User: The target is a bacterial transcription regulator AsnC/Lrp ligand binding domain-containing protein.

Target sequence: MATRAYILIEAAVGKAKPVAEGVANMTFPNARVVSVDAVTGPYDAIALLEGDDLDRVGTAITDGIQQVDGVQRTTTCLVVKLG

Starting antibody Fv: VH: EVQLVESGGGLVQPGGSLRLSCAASGFTISFSYMNWVRQAPGKGLEWVGEIKNKEKSYTTHYAESVKGRFTISRDDSKNSLYLQMNSLKTEDTAVYYCARILSLEVGDEIIKLGLEPWGQGTTVTVSS VL: DIVMTQTPLSLSVTPGQPASISCKSSQSLLGSYGFTNLNWVLQKPGQSPQRLIYEASHRFSGVPDRFSGSGSGTDFTLKISRVEAEDVGVYYCMQNVGLITFGQGTKLEIK

This is the structural model for those sequences.
Amino acid sequence: MATRAYILIEAAVGKAKPVAEGVANMTFPNARVVSVDAVTGPYDAIALLEGDDLDRVGTAITDGIQQVDGVQRTTTCLVVKLG
Amino acid sequence: EVQLVESGGGLVQPGGSLRLSCAASGFTISFSYMNWVRQAPGKGLEWVGEIKNKEKSYTTHYAESVKGRFTISRDDSKNSLYLQMNSLKTEDTAVYYCARILSLEVGDEIIKLGLEPWGQGTTVTVSS
Amino acid sequence: DIVMTQTPLSLSVTPGQPASISCKSSQSLLGSYGFTNLNWVLQKPGQSPQRLIYEASHRFSGVPDRFSGSGSGTDFTLKISRVEAEDVGVYYCMQNVGLITFGQGTKLEIK
């Protein structure tokens, strides 16, 4: 797996738990949800995705996570290697 | 399966108007920037315009050749994109495609991964 | 607007031989985080356009490995290592640094 990303999720009021559960149960060709947690703070859930490339991660976000009922916005933090 | 399907094309006289629709299935357009692209008979692809999502206030941009005559709109609750074409000219004759930008929001920036999917197109013919 | 110039505009290739298409932009396509905003798109006869390459060199899923993209800045190349009959169509380079613009297209035919 070549690409990892943390997806910061903003959810509708009262939807953090069902959003986290919905994301946790998703499967994708050549990409996967490594973890997802409902969180406190300015975001409602954080998911870690891993995929073969940026196309697979982007598709998982747009065709997957963003389609979960209650998701209002996603922000992507791409994992980078620091020297 | 994600799909886009255009409709509303037809024959119209110069100076006339026509409204095209683009229905999405397999994904919700609400997060996406959406585009119209056209192709005149025997010619290459020409970008027509874009409409951004709600977060970007549905901001629109147009090619100079259509600015002031065409208006892009969307209805996220109906999962649909529209192109209102006014003051049509013979050079507007083309197949019109809708397409989504596959993109990632990374902080304040957007990484754009290209147009996907494309619809099958709807034909507009402007002639007397 | 960024002007995209393709050469050649037409290409006739014997099956099994390589093909090469050039795309030049009027300004750099290098964007944020080092991403190059250059795509290659194929339109097969009678079909809608389909994606081939993003970021100048990365194949989309399902694109055969005989297709490869290269280049940076303003000069880009699409290569097909061994042309097959199914590769017939018109190839476009496309940029999206700002508003989308396409190259003129290169028609690939089998001779």
């Amino acid at each position: 797996m070549a690409t990892r990303a943390y997806i910061l999720i903003e959810a509708a009021v009262g939807k953090a738990k069902p959003v986290a559960e919905g994301v946790a149960n998703m499967t994708f060709p050549n990409a996967r949800v490594v973890s997802v947690d409902a969180v406190t703070g300015p975001y409602d859930a954080i998911a870690l995705l891993e995929g073969d490339d940026l196309d697979r991660v982007g598709t998982a976000i747009t065709d997957g996570i963003q389609q979960v009922d209650g998701v209002q916005r996603t922000t992507t933090c791409l994992v980078v290697k620091l020297g | 399966e994600v799909q886009l399907v255009e409709s509303g094309g037809g024959l119209v006289q110069p100076g006339g108007s026509l409204r095209l629709s683009c229905a999405a299935s397999g994904f919700t357009i609400s997060f996406s920037y959406m585009n119209w692209v056209r192709q005149a008979p025997g010619k290459g692809l020409e970008w027509v315009g874009e409409i951004k999502n709600k977060e970007k206030s549905y901001t629109t941009h147009y090619a100079e050749s259509v600015k002031g005559r065409f208006t892009i709109s969307r209805d996220d609750s109906k999962n649909s994109l529209y192109l209102q074409m006014n003051s049509l000219k013979t050079e507007d004759t083309a197949v019109y495609y809708c397409a989504r930008i596959l993109s990632l929001e990374v902080g304040d920036e957007i990484i754009k991964l290209g147009l996907e999917p494309w619809g099958q197109g709807t034909t507009v013919t402007v002639s007397s | 607007d960024i002007v995209m110039t393709q050469t050649p505009l037409s290409l006739s290739v014997t099956p099994g031989q390589p093909a090469s298409i050039s795309c030049k932009s009027s300004q750099s396509l290098l964007g944020s985080y080092g991403f190059t905003n250059l795509n290659w798109v194929l339109q097969k006869p009678g079909q809608s356009p389909q994606r081939l390459i993003y970021e100048a060199s990365h194949r989309f899923s399902g694109v055969p490995d005989r297709f490869s993209g290269s280049g940076s800045g303003t000069d880009f190349t699409l290569k097909i290592s061994r042309v097959e009959a199914e590769d017939v169509g018109v190839y476009y380079c496309m940029q999206n640094v700002g508003l989308i613009t396409f190259g003129q297209g290169t028609k690939l035919e089998i001779k």

Advisor: Every structure and effect here comes from computer modelling of the interface, not from measurement.

User: Numbering each chain sequentially, with H: for heavy, L: for light and no prefix for the target, what does H:F31L/H:L102D/L:F35Y do?

Advisor: Predicted affinity falls sharply. Originally, H:F31 rests against Q66, V71, Q72 and R73, H:L102 against T62, and L:F35 against L54 and L78. The mutant cannot be placed reliably, but losing a ring or adding an acid near D55 and D63 could be costly.

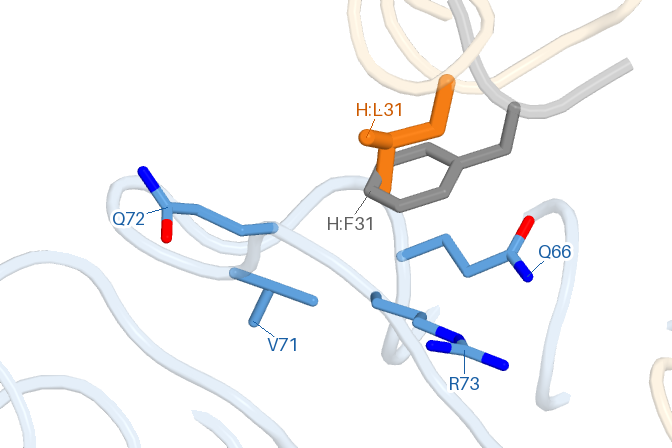
H:F31L is shown with the old side chain gray, the new one orange, and target Q66, V71, Q72 and R73 blue. The close-ups each come from a single predicted structure, whose polar contacts are dashed; only those that persist from model to model count as bonds in the text.

User: What about H:L113N/L:S61G?

Advisor: It badly underperforms the start in silico. The changes remove a leucine covering L54 and a serine that hydrogen-bonds to R56. Either loss might matter, though no dependable structure emerges.

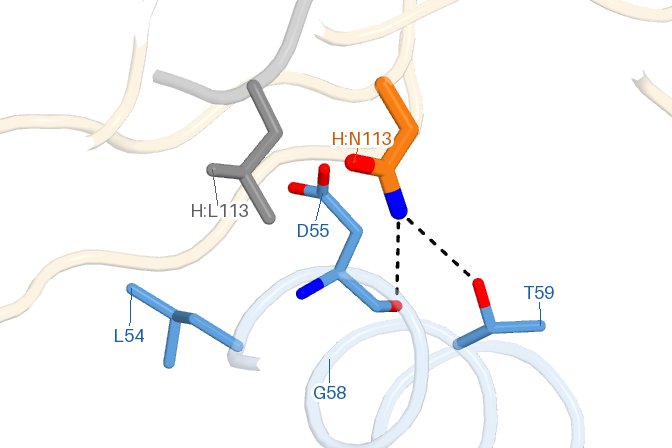
H:L113N appears with target L54, D55, G58 and T59.

User: And H:F31N/L:F35Y?

Advisor: Predicted affinity is far lower than at the start, and the binding geometry is uncertain. A small, polar asparagine plausibly cannot replace the CDR-H1 ring spanning helix residue Q66 and strand residues Q72 and R73.

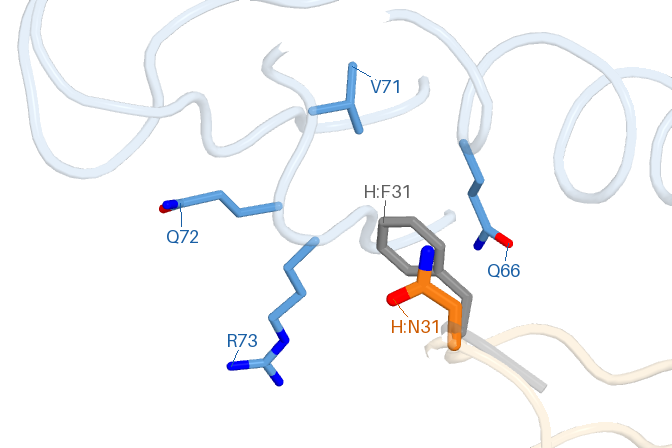
H:F31N is drawn beside target Q66, V71, Q72 and R73.

User: How does H:E55K/L:F35Y fare?

Advisor: Predicted affinity is about level, so the start stays. H:K55, in CDR-H2, gives up the salt bridge to R73 and only grazes T75, while L:Y35 keeps L54 but loses L78. That bridge seems dispensable here, and tolerance of L:F35Y casts suspicion on its earlier companion changes.

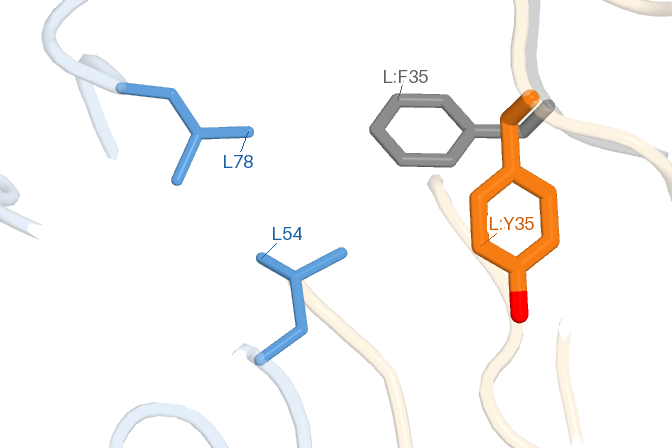
L:F35Y is shown with target L54 and L78.

User: What happens with H:L113M/L:F35Y?

Advisor: Predicted affinity decreases from the start. H:M113 keeps the leucine's contact with L54 and adds D55, while L:Y35 again loses L78. The contacts offer no clear explanation, although branched leucine may fit better than flexible methionine.

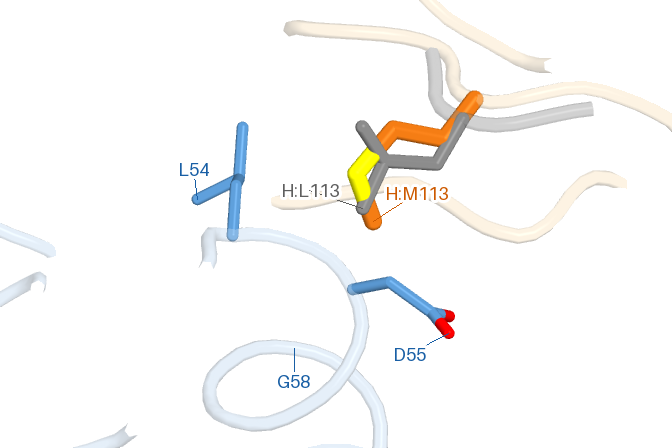
H:L113M appears beside target L54, D55 and G58.

User: And H:F27Y/H:T28N/H:V106I?

Advisor: Predicted affinity rises, making this the best design so far. Where H:F27 only brushes D63 and Q67, tyrosine settles against T62 and Q67. H:N28 keeps the backbone hydrogen bond to Q67 but loses threonine's side-chain bond. H:I106 extends valine's contact with T76 to L78. Fuller packing may help, though no change is isolated.

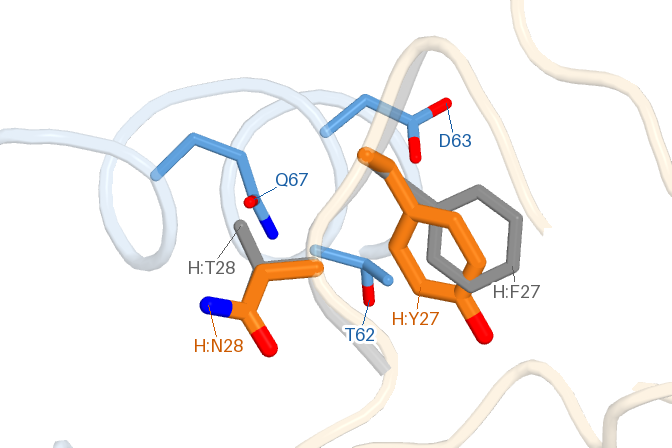
H:F27Y and H:T28N are drawn with target T62, D63 and Q67.

User: Building on that, what does H:R100K/L:Y54E/L:F60R do?

Advisor: It is expected to hurt greatly. H:K100 preserves the salt bridge to D63. L:E54 pairs with R56, but loses tyrosine's hydrogen bonds to the target backbone at L54 and D55 and puts negative charge beside D55. L:R60 abandons phenylalanine's packing on D55, and L:S61 loses its hydrogen bonds. Repulsion and lost aromatic cover are likely contributors.

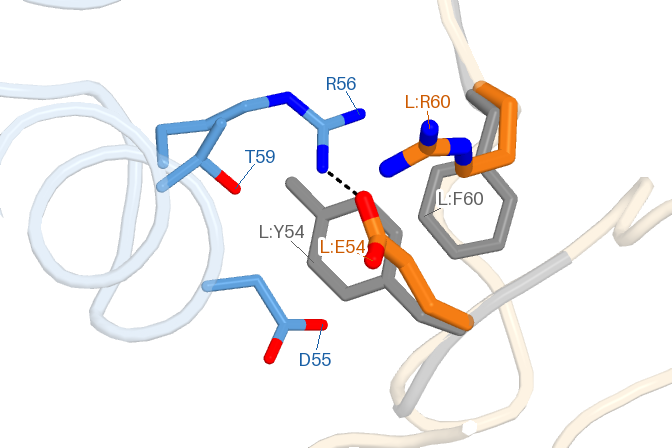
L:Y54E and L:F60R appear near target D55, R56 and T59, with the old binder overlaid on the new pose.

User: What about H:S32Y/H:L113M?

Advisor: Predicted affinity falls far below the best design so far. Beforehand, H:S32 skims T62 and H:L113 covers L54; the mutant has no trustworthy arrangement. Tyrosine may crowd the helix, and methionine is again a suspect.

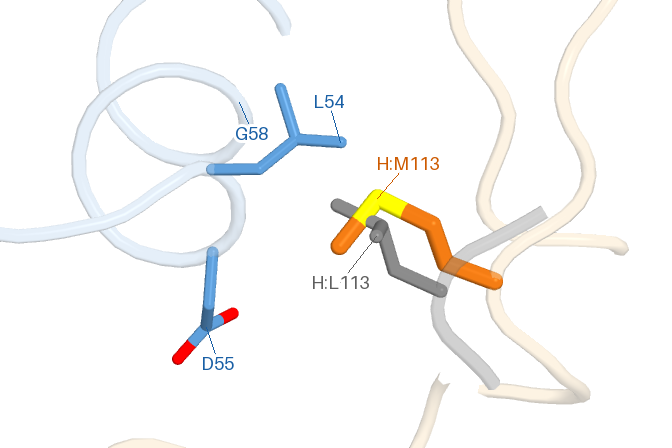
H:L113M is shown near target L54, D55 and G58.

User: How does H:Y27S/H:F31Y compare?

Advisor: It outperforms the best design so far in silico and is carried forward. H:S27 trades ring packing for hydrogen bonds to D63 and Q67. H:Y31 still lies against Q66 and Q72, leaves R73, and hydrogen-bonds to the backbone of V71 and Q72. Both hydroxyls may suit this polar patch. Elsewhere, H:L102 shifts from T62 to D55, and L:R51 loses its salt bridge to D55.

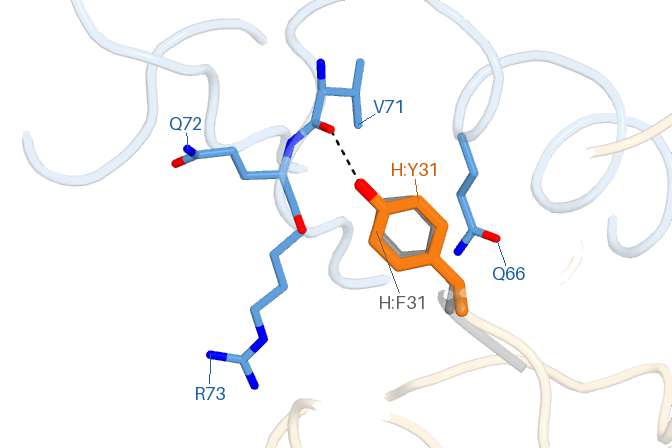
H:F31Y is drawn with target Q66, V71, Q72 and R73.

User: And H:S32I/H:L102G/H:I106L?

Advisor: Predicted affinity decreases steeply. The replaced residues lightly touch T62, meet D55, and cover T76 and L78, respectively; their successors cannot be located with confidence. Glycine might loosen CDR-H3, or either reshaped side chain might fit poorly.

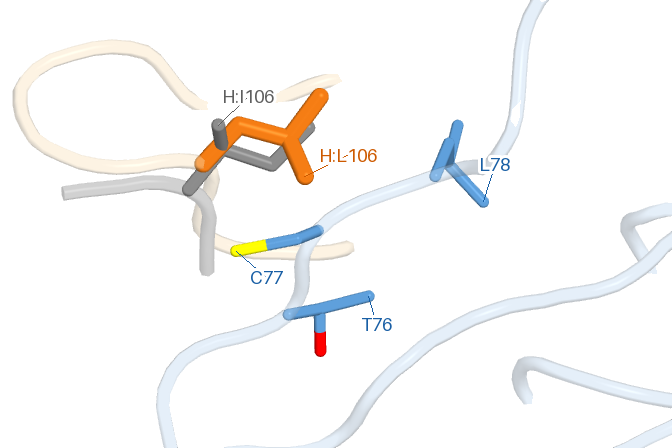
H:I106L appears with target T76, C77 and L78.

User: What does H:L102H/L:G98S do?

Advisor: Predicted affinity is much lower. Histidine replaces leucine's packing on D55 with hydrogen bonds and reaches G58 and T59, while L:Y54 loses some hydrogen bonding. Position L:98 makes no lasting target contact either way. Burying a polar ring or altering CDR-L3 may outweigh the added contacts.

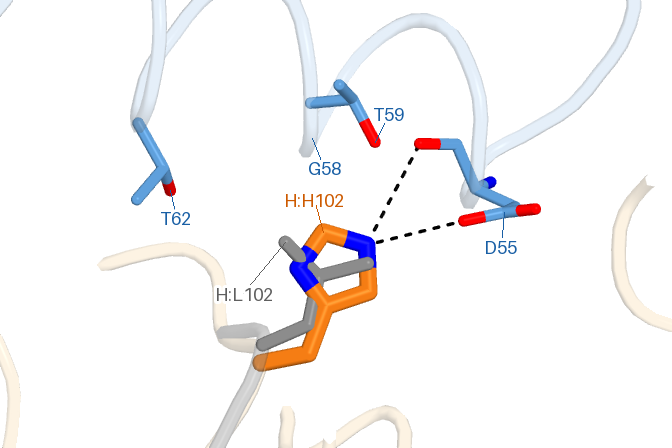
H:L102H is shown beside target D55, G58, T59 and T62.

User: What about H:S30R/H:E105Q?

Advisor: Predicted affinity increases, and both changes are kept. H:R30 just reaches V71, where serine has no stable contact. H:Q105 retains the backbone pairing with T76, and glutamate's initial salt bridge to R73 is already absent before this change. These contacts leave the gain unexplained.

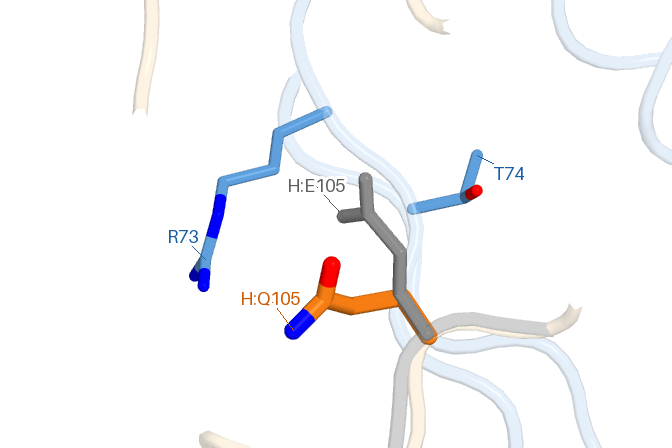
H:E105Q is drawn near target R73 and T74.

User: How does H:N28T/H:E55Y fare?

Advisor: In silico, it underperforms the best design so far. H:T28 keeps the backbone bond to Q67 and adds packing there. H:Y55 leans on R73 and bonds to the backbone of Q72, but forfeits the salt bridge. Since H:E55K loses that bridge without an evident penalty, tyrosine's bulk or the threonine could be responsible instead.

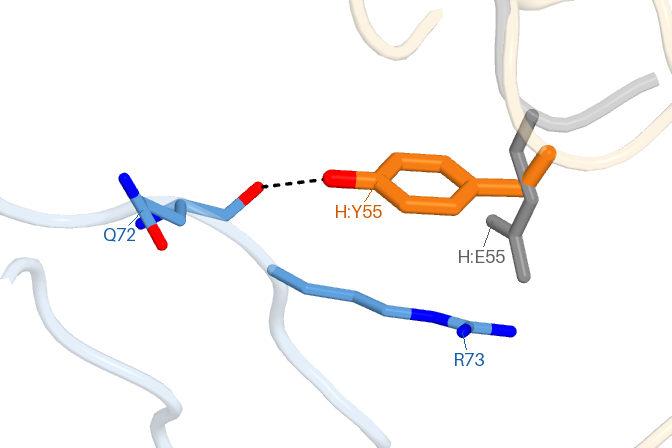
H:E55Y appears with target Q72 and R73.

User: And H:Y31W/L:S61E?

Advisor: Predicted affinity is essentially unchanged, so neither change is kept. Tryptophan exchanges tyrosine's hydrogen bonds for one to the backbone of Q66 and spreads onto V71 and R73. L:E61 retains serine's contacts with D55 and R56 and adds a hydrogen bond to target N30. Position H:31 apparently accommodates different aromatic rings.

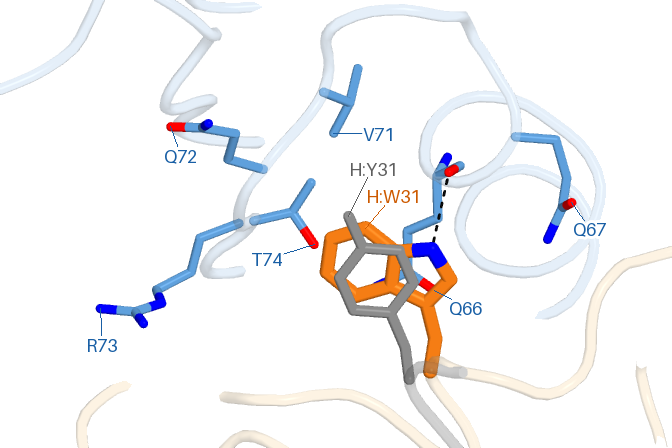
H:Y31W is shown with target Q66, Q67 and V71 through T74.

User: What happens with H:R30G/H:R100W?

Advisor: It is expected to hurt severely. H:R30 has only a glancing contact with V71, whereas H:R100 forms a salt bridge to D63. Replacing that charge with a bulky ring is the likelier cause, though no reliable structure confirms it.

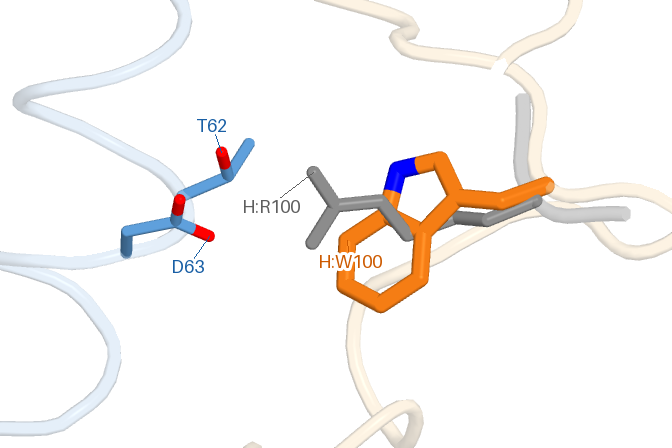
H:R100W is drawn beside target T62 and D63.

User: Which design is best overall?

Advisor: The one carrying H:F27S/H:T28N/H:S30R/H:F31Y/H:E105Q/H:V106I. Its predicted affinity is far higher than the start's, and its interface is confidently modelled.

Its sequence: VH: EVQLVESGGGLVQPGGSLRLSCAASGSNIRYSYMNWVRQAPGKGLEWVGEIKNKEKSYTTHYAESVKGRFTISRDDSKNSLYLQMNSLKTEDTAVYYCARILSLQIGDEIIKLGLEPWGQGTTVTVSS VL: DIVMTQTPLSLSVTPGQPASISCKSSQSLLGSYGFTNLNWVLQKPGQSPQRLIYEASHRFSGVPDRFSGSGSGTDFTLKISRVEAEDVGVYYCMQNVGLITFGQGTKLEIK

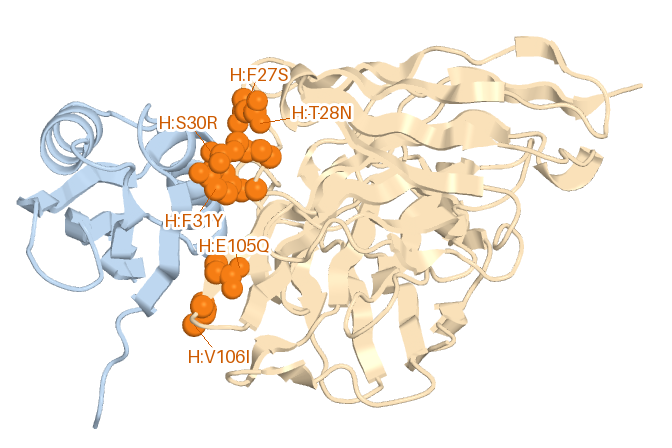
The whole complex shows the target pale blue, the binder pale orange, and side chains differing from the start as orange spheres.

User: What does this target want from a binder?

Advisor: The predictions favor an aromatic ring at H:31 against Q66 and Q72, hydrogen bonding from H:27 and H:28 around D63 and Q67, and positive charge at H:100 facing D63. Along the strand, they favor backbone pairing between H:105 and T76, with a branched hydrophobic residue at H:106 over T76 and L78. Around target L54 and D55, the preferred design keeps leucines at H:102, H:104 and H:113, aromatics at L:35, L:54 and L:60, and a backbone hydrogen bond from L:61.

Because the changes come in groups, individual warnings are inferences. The predictions argue against nonaromatic residues at H:31, bulk at H:32, tryptophan at H:100, replacing leucine at H:102 or H:113, and an acid at L:54 beside D55.